# Substitutions in a minibinder against primosomal protein N

A phenylalanine in a loop near the N terminus marks this site on bacterial primosomal protein N, a surface that also includes several strands and the C-terminal tail. The structures and the direction of each change in binding are computational predictions, unconfirmed by measurement.

Target sequence: MEYPPFVRLANVLIWGRDERAIKSLGNEFFSDIKKEVEKRGCKGWAIFPPTACVLSRLKGVWRYHLLIKAPVGDDISSVLAPLFRARKSIEGVQVSLDIDPISLL

Starting binder, 63 residues: SSISEPDKAFLKFLRSQGIKPGFANIDKELAKKVFSKKELEEGAKRTKNPILKKYYEELIKQM

The two are predicted to dock like this:
């Protein structure tokens, strides 16, 4: 029995003024998340390559987004939290996790 | 008020694009990679949001 069409997205936002650093970190997270998902045997997950936000390049700030698609009920935080905690701090580079279900605006 | 699970996922996709909901403003090629036709059809069936319904229907037509 396949998963119903009920899935969740999580978003990893990476932003800062140094585009090369943002792209490099995004690719690192993409690789690390894929490895962790495979290692844990997370069925039904899809990890999408980082993409630039169309409207995010204001005042020299670059924003990259990495989307994760997972079945409702799976614990995305348990997969991402160790990778986030292992992250090296880079001056001028911020990382934000948007894992919780979105509420209506 | 509750929103459908497809709506929750699609709103997260829109938020990741850094844009407000609007028919002309989404990356349709990325949306079609992230969501299957079946997922979009379920969204169209279950949504009570007319703006999201238009997004679902337009994407389905292109698939």
């Amino acid at each position: 029995m396949e998963y119903p069409p009920f899935v969740r997205l999580a978003n990893v936002l990476i932003w800062g003024r140094d585009e090369r650093a943002i792209k490099s970190l995004g690719n690192e997270f993409f690789s690390d998340i894929k490895k962790e998902v495979e290692k844990r045997g997370c069925k039904g997950w899809a990890i999408f390559p980082p993409t630039a936000c169309v409207l995010s390049r204001l005042k020299g700030v670059w924003r990259y987004h990495l989307l994760i698609k997972a079945p409702v009920g799976d614990d995305i935080s348990s997969v991402l939290a160790p990778l986030f905690r292992a992250r090296k701090s880079i001056e001028g580079v911020q990382v934000s996790l948007d894992i919780d279900p979105i509420s209506l605006l | 008020s509750s929103i459908s699970e497809p709506d929750k996922a699609f709103l997260k996709f829109l938020r990741s694009q850094g844009i407000k909901p609007g028919f002309a403003n989404i990356d349709k090629e990325l949306a079609k990679k992230v969501f299957s036709k079946k997922e979009l059809e379920e969204g169209a069936k279950r949504t009570k949001n007319p703006i999201l319904k238009k997004y679902y229907e337009e994407l389905i037509k292109q698939m």

At the start, the binder's first helix meets target Phe6, Leu9, His65, Asp98 and Ile102, while its second and third helices reach target Lys69. Each trial modifies the best design so far, called the parent. Residues belong to the binder unless assigned to the target.

## Trial 1: E5W/K8R/P21E

In helix 1, Glu5 rests on target Phe6 and Lys8 grazes target Ile102, while loop residue Pro21 has no lasting contact. The modelled interaction gets weaker, and the starting design remains the parent. The variant cannot be placed reliably, so contacts offer no explanation.

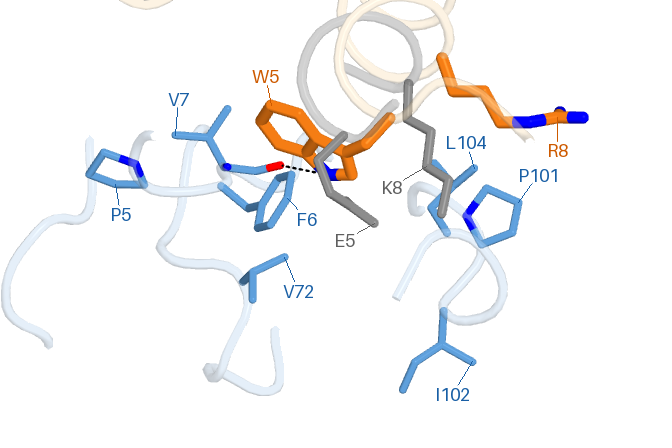
E5W and K8R near target Phe6, Val72 and Ile102, with old side chains gray, new ones orange and target residues blue. The close-ups each come from a single predicted structure, whose polar contacts are dashed; the text follows the consensus of the predictions, so the two can differ.

## Trial 2: S1L/R15H/V34Y/E39W

Ser1 brushes target Leu104, and Arg15 and Glu39 form salt bridges with target Asp98 and Lys69, respectively. Val34 lies against target Leu9 and Phe48, its backbone hydrogen-bonded to target Lys69. Together the substitutions weaken the modelled interaction and are dropped. No dependable pose emerges, but lost charge pairing is a plausible cause, since histidine is mostly neutral and tryptophan is uncharged.

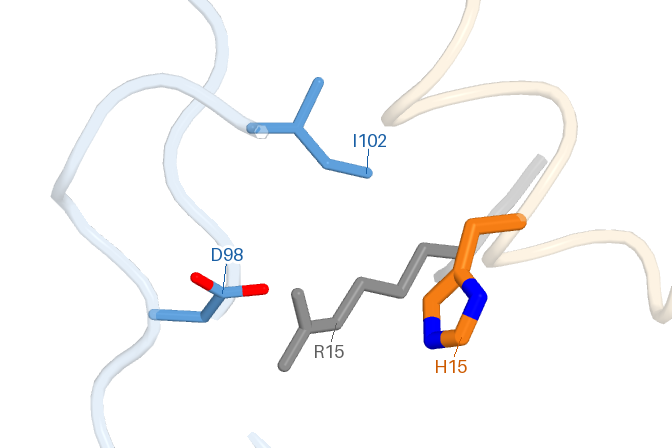
R15H beside target Asp98 and Ile102, with the variant overlaid on the parent's pose.

## Trial 3: P6Y/L11F/V34I

Pro6 touches target Phe6, Leu11 touches target Ile102, and Val34 covers target Leu9 and Phe48. The modelled interaction is weaker, so the parent stands. The variant's placement is uncertain. Each new side chain is larger, which may crowd existing nonpolar contacts.

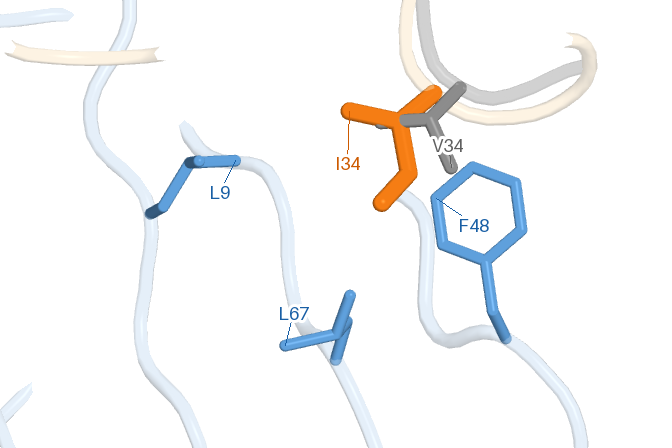
V34I beside target Leu9, Phe48 and Leu67.

## Trial 4: I3L/E5W/K8R/K33Q

Ile3, in the N-terminal loop, contacts target Leu104, and Glu5 contacts target Phe6. Lys8 and Lys33 only skim target Ile102 and Phe48, respectively. The modelled interaction gets stronger, and this variant becomes the parent.

Trp5 spans target Phe6 and Val72, whereas Leu3 and Arg8 find no stable partner and Gln33 stays marginal. Glu42 gains target Tyr3, and Lys12 loses its hydrogen bonds to the target backbone. The broad indole ring plausibly suits the nonpolar patch better than a carboxylate. However, E5W and K8R also appear in trial 1, so their effect seems to depend on the accompanying changes.

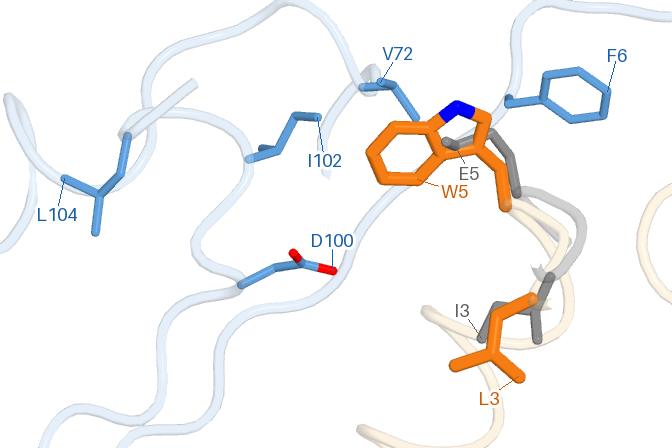
E5W and I3L with target Phe6, Val72, Ile102 and Leu104.

## Trial 5: F13W/L30S/S36D/E39W

Phe13 leans on target Leu67, and Leu30 lightly touches target Thr51 and Leu67. Ser36 grazes target Lys69, the salt-bridge partner of Glu39. A much weaker modelled interaction results, and the variant is discarded. No credible pose is available. As in trial 2, Trp39 removes a bridging charge, and Ser30 may also deprive helix 2 of nonpolar support.

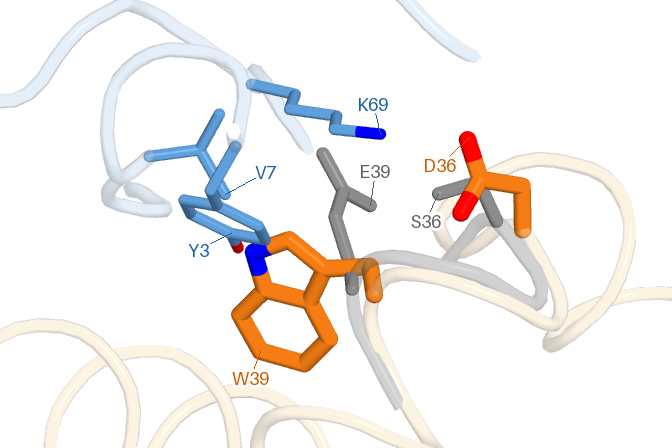
E39W and S36D near target Tyr3, Val7 and Lys69, overlaid on the parent's pose.

## Trial 6: K12V/K28V/E42F/A44L

Lys12, in helix 1, lies along target Leu9 and forms a salt bridge with target Asp98. Glu42 touches target Tyr3, while Lys28 and Ala44 have no regular partners. The modelled interaction strengthens, and all four substitutions are carried forward.

The binder shifts, with Val12 nestled among target Leu9, Ala10, Asn11, Asp98 and Pro101. Phe42 meets target Pro5, and Val28 and Leu44 stay off the interface. Leu3 gains target Ile102 and Ser103 and Leu11 gains target Pro101, while Phe35 and Arg46 lose contacts. A compact nonpolar side chain at position 12 may seat the helix closely enough to outweigh the lost salt bridge, although it is not tested alone.

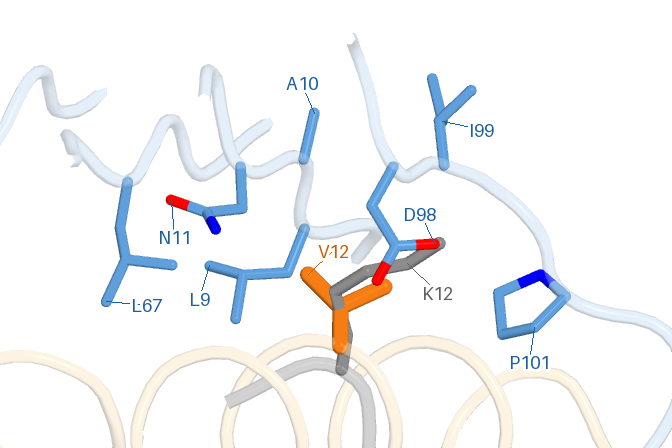
K12V among target Leu9, Ala10, Asn11, Asp98 and Pro101.

## Trial 7: L3F/P6W/F13V/S16N

Leu3 contacts target Ile102 and Ser103, Pro6 target Phe6, and Phe13 target Leu67. Ser16 sits against target Asn11 and His65, with a backbone hydrogen bond to the histidine. The modelled interaction weakens sharply, and the parent is kept. With the pose unresolved, one can only infer that added bulk at positions 3, 6 and 16, or lost bulk at 13, spoils the fit.

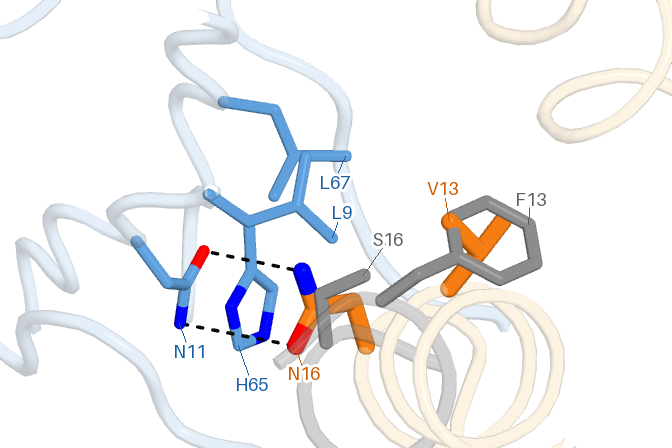
S16N and F13V near target Asn11, His65 and Leu67.

## Trial 8: I26V/F42E/N49V

Phe42, in helix 3, touches target Pro5. Of the two loop residues, Asn49 touches target Leu104 and Ile26 has no consistent contact. This combination strengthens the modelled interaction and becomes the parent.

The restored Glu42 lies against target Pro4 and Phe6, Val49 keeps target Leu104, and Val26 remains uninvolved. Arg8 gains target Pro101, Glu39 gains target Val7, and Arg46 regains target Phe6. Valine may be a better neighbour for leucine than a polar amide is, and helix 3 may settle better without Phe42, which was perhaps only a passenger in trial 6.

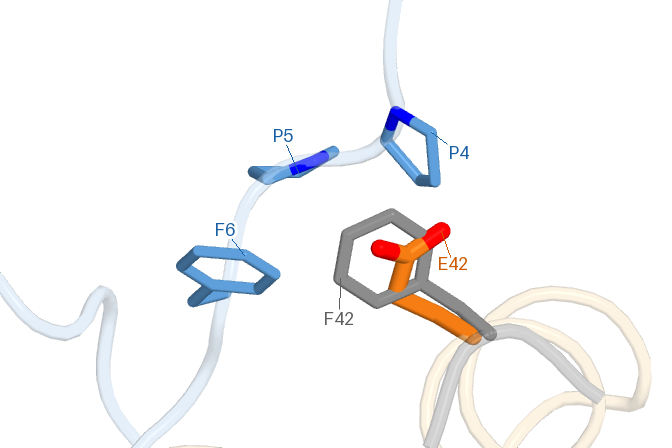
F42E beside target Pro4, Pro5 and Phe6.

## Trial 9: R8Y/V12P/Q17L/F35Y

Arg8 lies over target Asp100 and Pro101, and Val12 occupies its niche between target Leu9 and Pro101. Gln17 skims target residues 53 to 55, and Phe35 skims target Leu9 and Lys69. The modelled interaction becomes far weaker, leaving the parent in place. No pose can be trusted, but Pro12 is a likely liability because proline lacks the amide hydrogen needed within a helix.

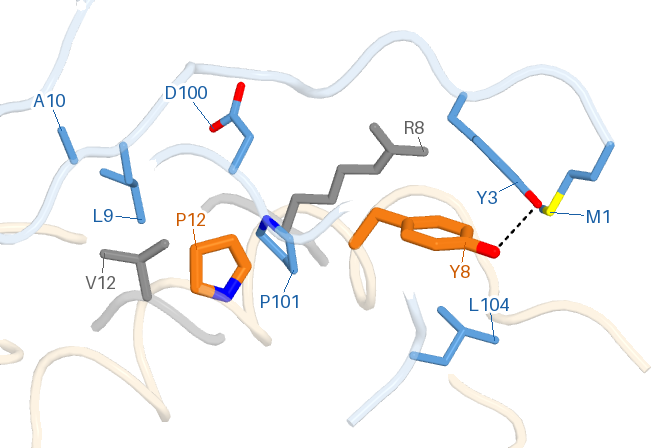
V12P and R8Y with target Leu9, Ala10, Asp100 and Pro101.

## Trial 10: W5E/N25D/Q62V

Trp5 covers target Phe6, Val72 and Asp100, whereas Asn25 and Gln62 make no sustained contact. The modelled interaction is much weaker, and the substitutions are not kept. Glu5 retains only target Phe6, and the other two positions remain unengaged. Position 5 is the likeliest cause, since glutamate offers less nonpolar surface and brings a negative charge toward target Asp100.

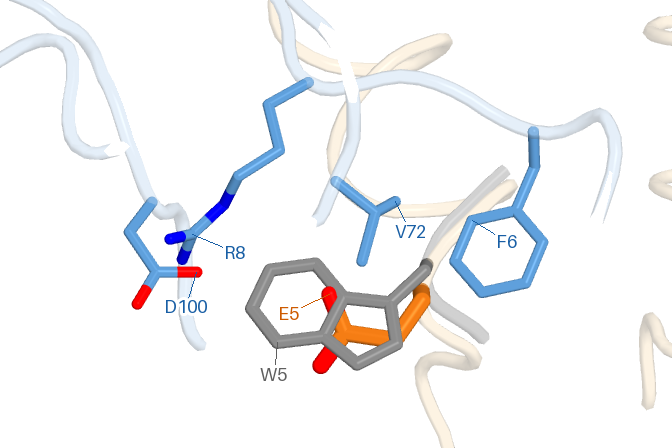
W5E with target Phe6, Arg8, Val72 and Asp100.

## Trial 11: L3E/V12R/R15L/S16D

Leu3 touches target Ile102 and Ser103, Val12 sits by target Leu9, and Ser16 adjoins target Asn11, His65 and Leu67. Arg15 pairs with target Asp98, touches target Pro101 and hydrogen-bonds to the backbone of target Ser103 and Leu105. The modelled interaction falls off steeply, and the parent stays. The variant has no well-defined pose. Leucine cannot reproduce the polar bonds of Arg15, and arginine is probably too long for the niche at position 12.

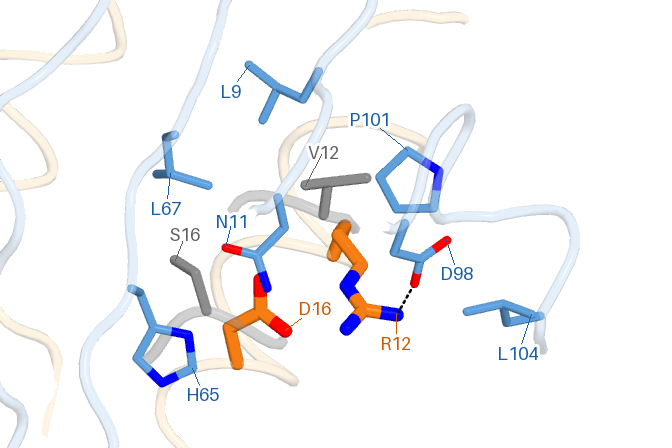
V12R and S16D near target Leu9, Asn11, His65 and Asp98.

## Trial 12: W5E/K38E/V49N/L59F

Trp5 contacts target Phe6, Val72 and Asp100, and Val49 contacts target Leu104. Lys38 and Leu59 lack steady partners. The variant has a far weaker modelled interaction and is set aside. Glu5, Glu38 and Asn49 merely brush target Val7, Pro5 and Leu104, respectively, and Phe59 stays clear. A second large loss involving W5E supports a role for the indole, though Asn49 may contribute.

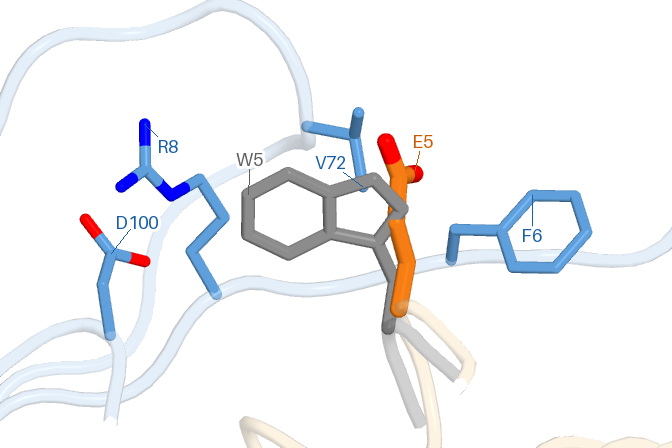
W5E beside target Phe6, Val72 and Asp100.

## Trial 13: E39A/R46F

Both positions lie in helix 3, where Glu39 touches target Val7 and pairs with target Lys69, and Arg46 rests against target Phe6. Replacing them greatly weakens the modelled interaction, so the parent is retained.

Ala39 only grazes target Pro5, and Phe46 makes no lasting contact despite being aromatic. Ala9 and Phe35 gain target Leu9, but Ala9 loses target Arg8 and Trp5 loses target Val72. The long, charged side chains probably hold helix 3 against the target, although their contributions cannot be separated.

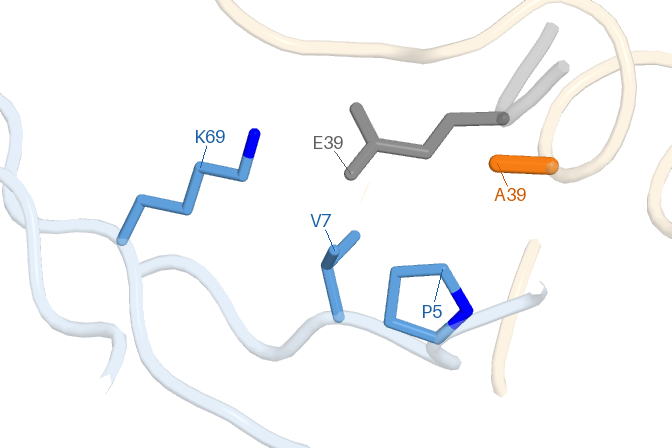
E39A near target Pro5, Val7 and Lys69.

## Trial 14: R8L/E39M/E42L

Arg8 meets target Asp100 and Pro101, Glu39 meets target Val7 and Lys69, and Glu42 meets target Pro4 and Phe6. The modelled interaction gets much weaker, and none of the substitutions is adopted. The binder's position is indeterminate. Methionine resembles glutamate in length but cannot pair with lysine, which fits a need for charge at position 39.

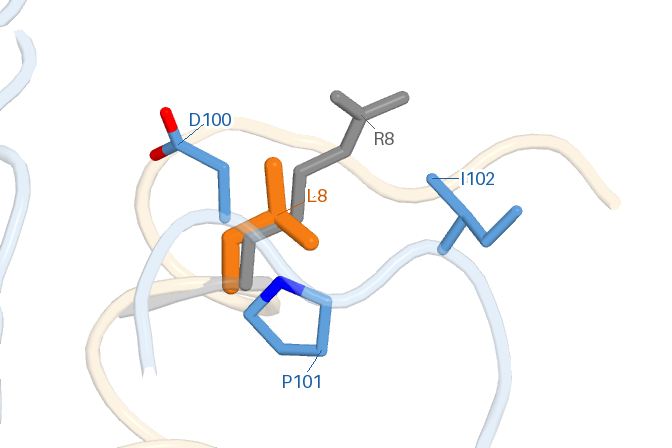
R8L near target Asp100, Pro101 and Ile102, overlaid on the parent's pose.

## Trial 15: R8G/L11S

Arg8 and Leu11 face the target's tail from helix 1, the former touching its Asp100 and Pro101 and the latter its Pro101 and Leu104. A large drop in the modelled interaction follows, and the parent is unchanged.

Gly8 scarcely reaches target Asp100, and Ser11 disengages. Leu3 loses target Ile102, and Trp5 loses target Val72 and Asp100, while Asn25 and Leu30 pick up target Leu55 and Leu67, respectively. The smaller residues probably leave the tail poorly covered, and glycine may also destabilize the helix.

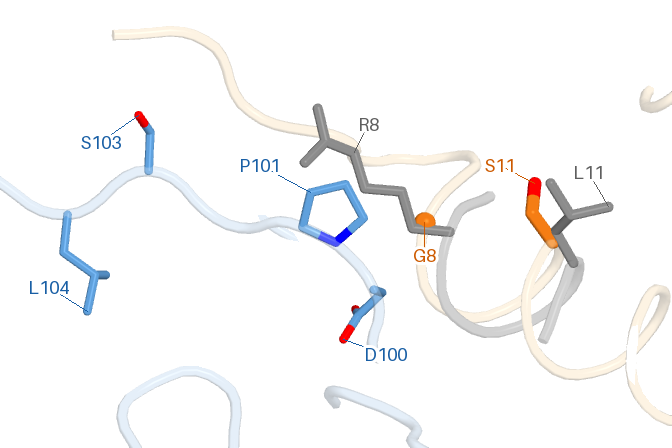
L11S and R8G with target Asp100, Pro101, Ser103 and Leu104.

## Trial 16: I19A/P21E

Both residues are in the loop after helix 1, where Ile19 now has no persistent contact and Pro21 just reaches target Leu104. The modelled interaction gets stronger, making this variant the parent. Neither Ala19 nor Glu21 engages the target, so contacts do not explain the gain. P21E is also part of the weaker variant in trial 1, which suggests that context matters.

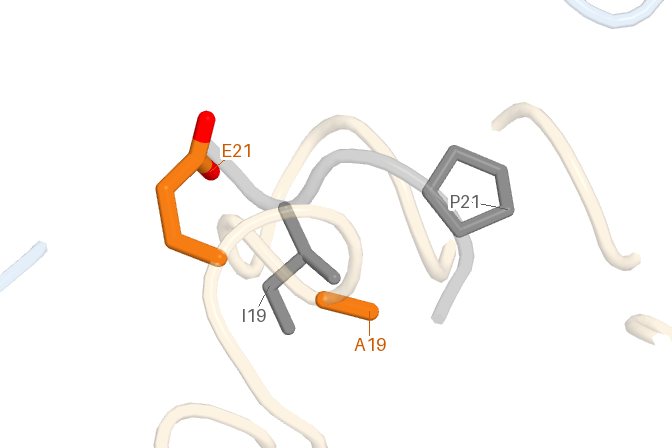
P21E and I19A with the old binder overlaid on the new pose, and no target residue close enough to draw.

## Trial 17: L3E/S16E/E39L/R46E

Leu3 contacts target Ile102 and Ser103, and Ser16 is hydrogen-bonded through its backbone to target His65. Glu39 pairs with target Lys69, and Arg46 lies against target Phe6. The modelled interaction is far weaker, and the parent holds. No reliable arrangement is found. The salt bridge at position 39 is again impossible, and the new carboxylates may be costly to bury.

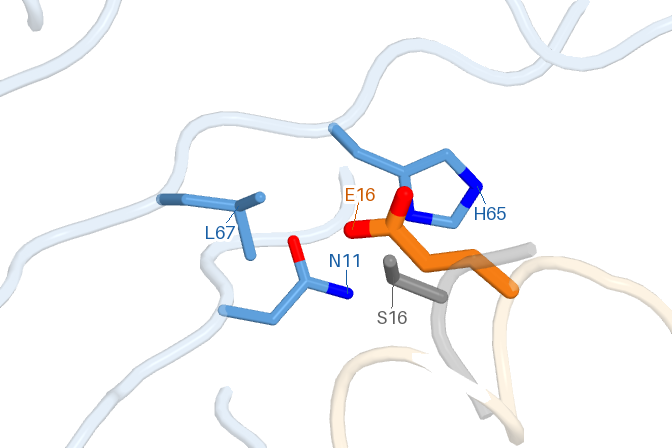
S16E near target Asn11, His65 and Leu67, overlaid on the parent's pose.

## Trial 18: P6V/R8H/S16H/Q33D

Pro6, Arg8 and Ser16 touch target Phe6, Pro101 and His65, respectively, and Gln33 skims target Phe48. The modelled interaction weakens greatly, and the variant is not retained.

His8 hydrogen-bonds to target Asp100, and His16 bonds to target His65 while touching target Asn11 and Leu67. Val12 gains target Asp100, and Asp33 remains marginal. However, Val6 leaves target Phe6, Leu3 loses target Ile102 and Ser103, and Ala9 loses target Arg8. The new hydrogen bonds apparently do not compensate for loosening the binder's N-terminal end.

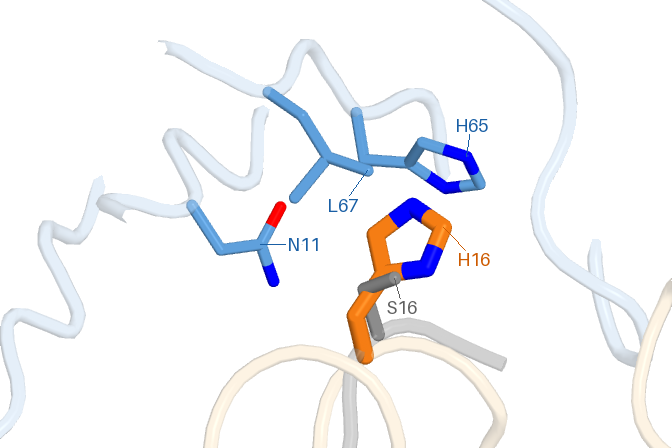
S16H beside target Asn11, His65 and Leu67.

## The final design

The best design comes from trial 16. Its modelled interaction is far stronger than that of the starting binder, and its interface is predicted with confidence.

Final sequence: SSLSWPDRAFLVFLRSQGAKEGFANVDVELAKQVFSKKELEEGLKRTKVPILKKYYEELIKQM

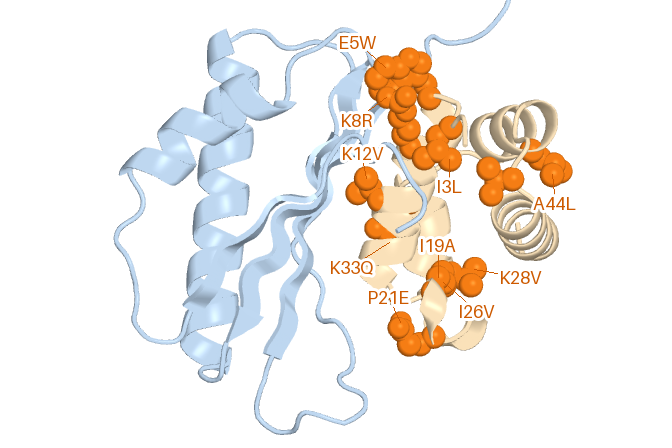
The final complex, with the target pale blue, the binder pale orange and side chains that differ from the start as orange spheres.

## What the predictions favor at this site

Because every trial combines substitutions, preferences at single positions are inferences. Helix 1 carries most of the interface. The predictions favor a large aromatic side chain at position 5 against target Phe6 and Val72, with Pro6 alongside, and a compact nonpolar one at position 12 between target Leu9 and Pro101. Phe13 covers target Leu67, and a small residue at position 16 suits the approach to target His65. Leu3, Arg8, Leu11, Val49 and Leu52 supply aliphatic surface along the target's tail.

Charge is favored at Arg15, which pairs with target Asp98 and bonds to the tail's backbone, and at Glu39, which pairs with target Lys69. Val34 covers target Leu9 and Phe48, and Arg46 flanks target Phe6.

The predictions disfavor variants that remove either salt bridge, return position 5 to glutamate, put proline or arginine at position 12, shrink positions 8 and 11, or enlarge positions 16 or 34.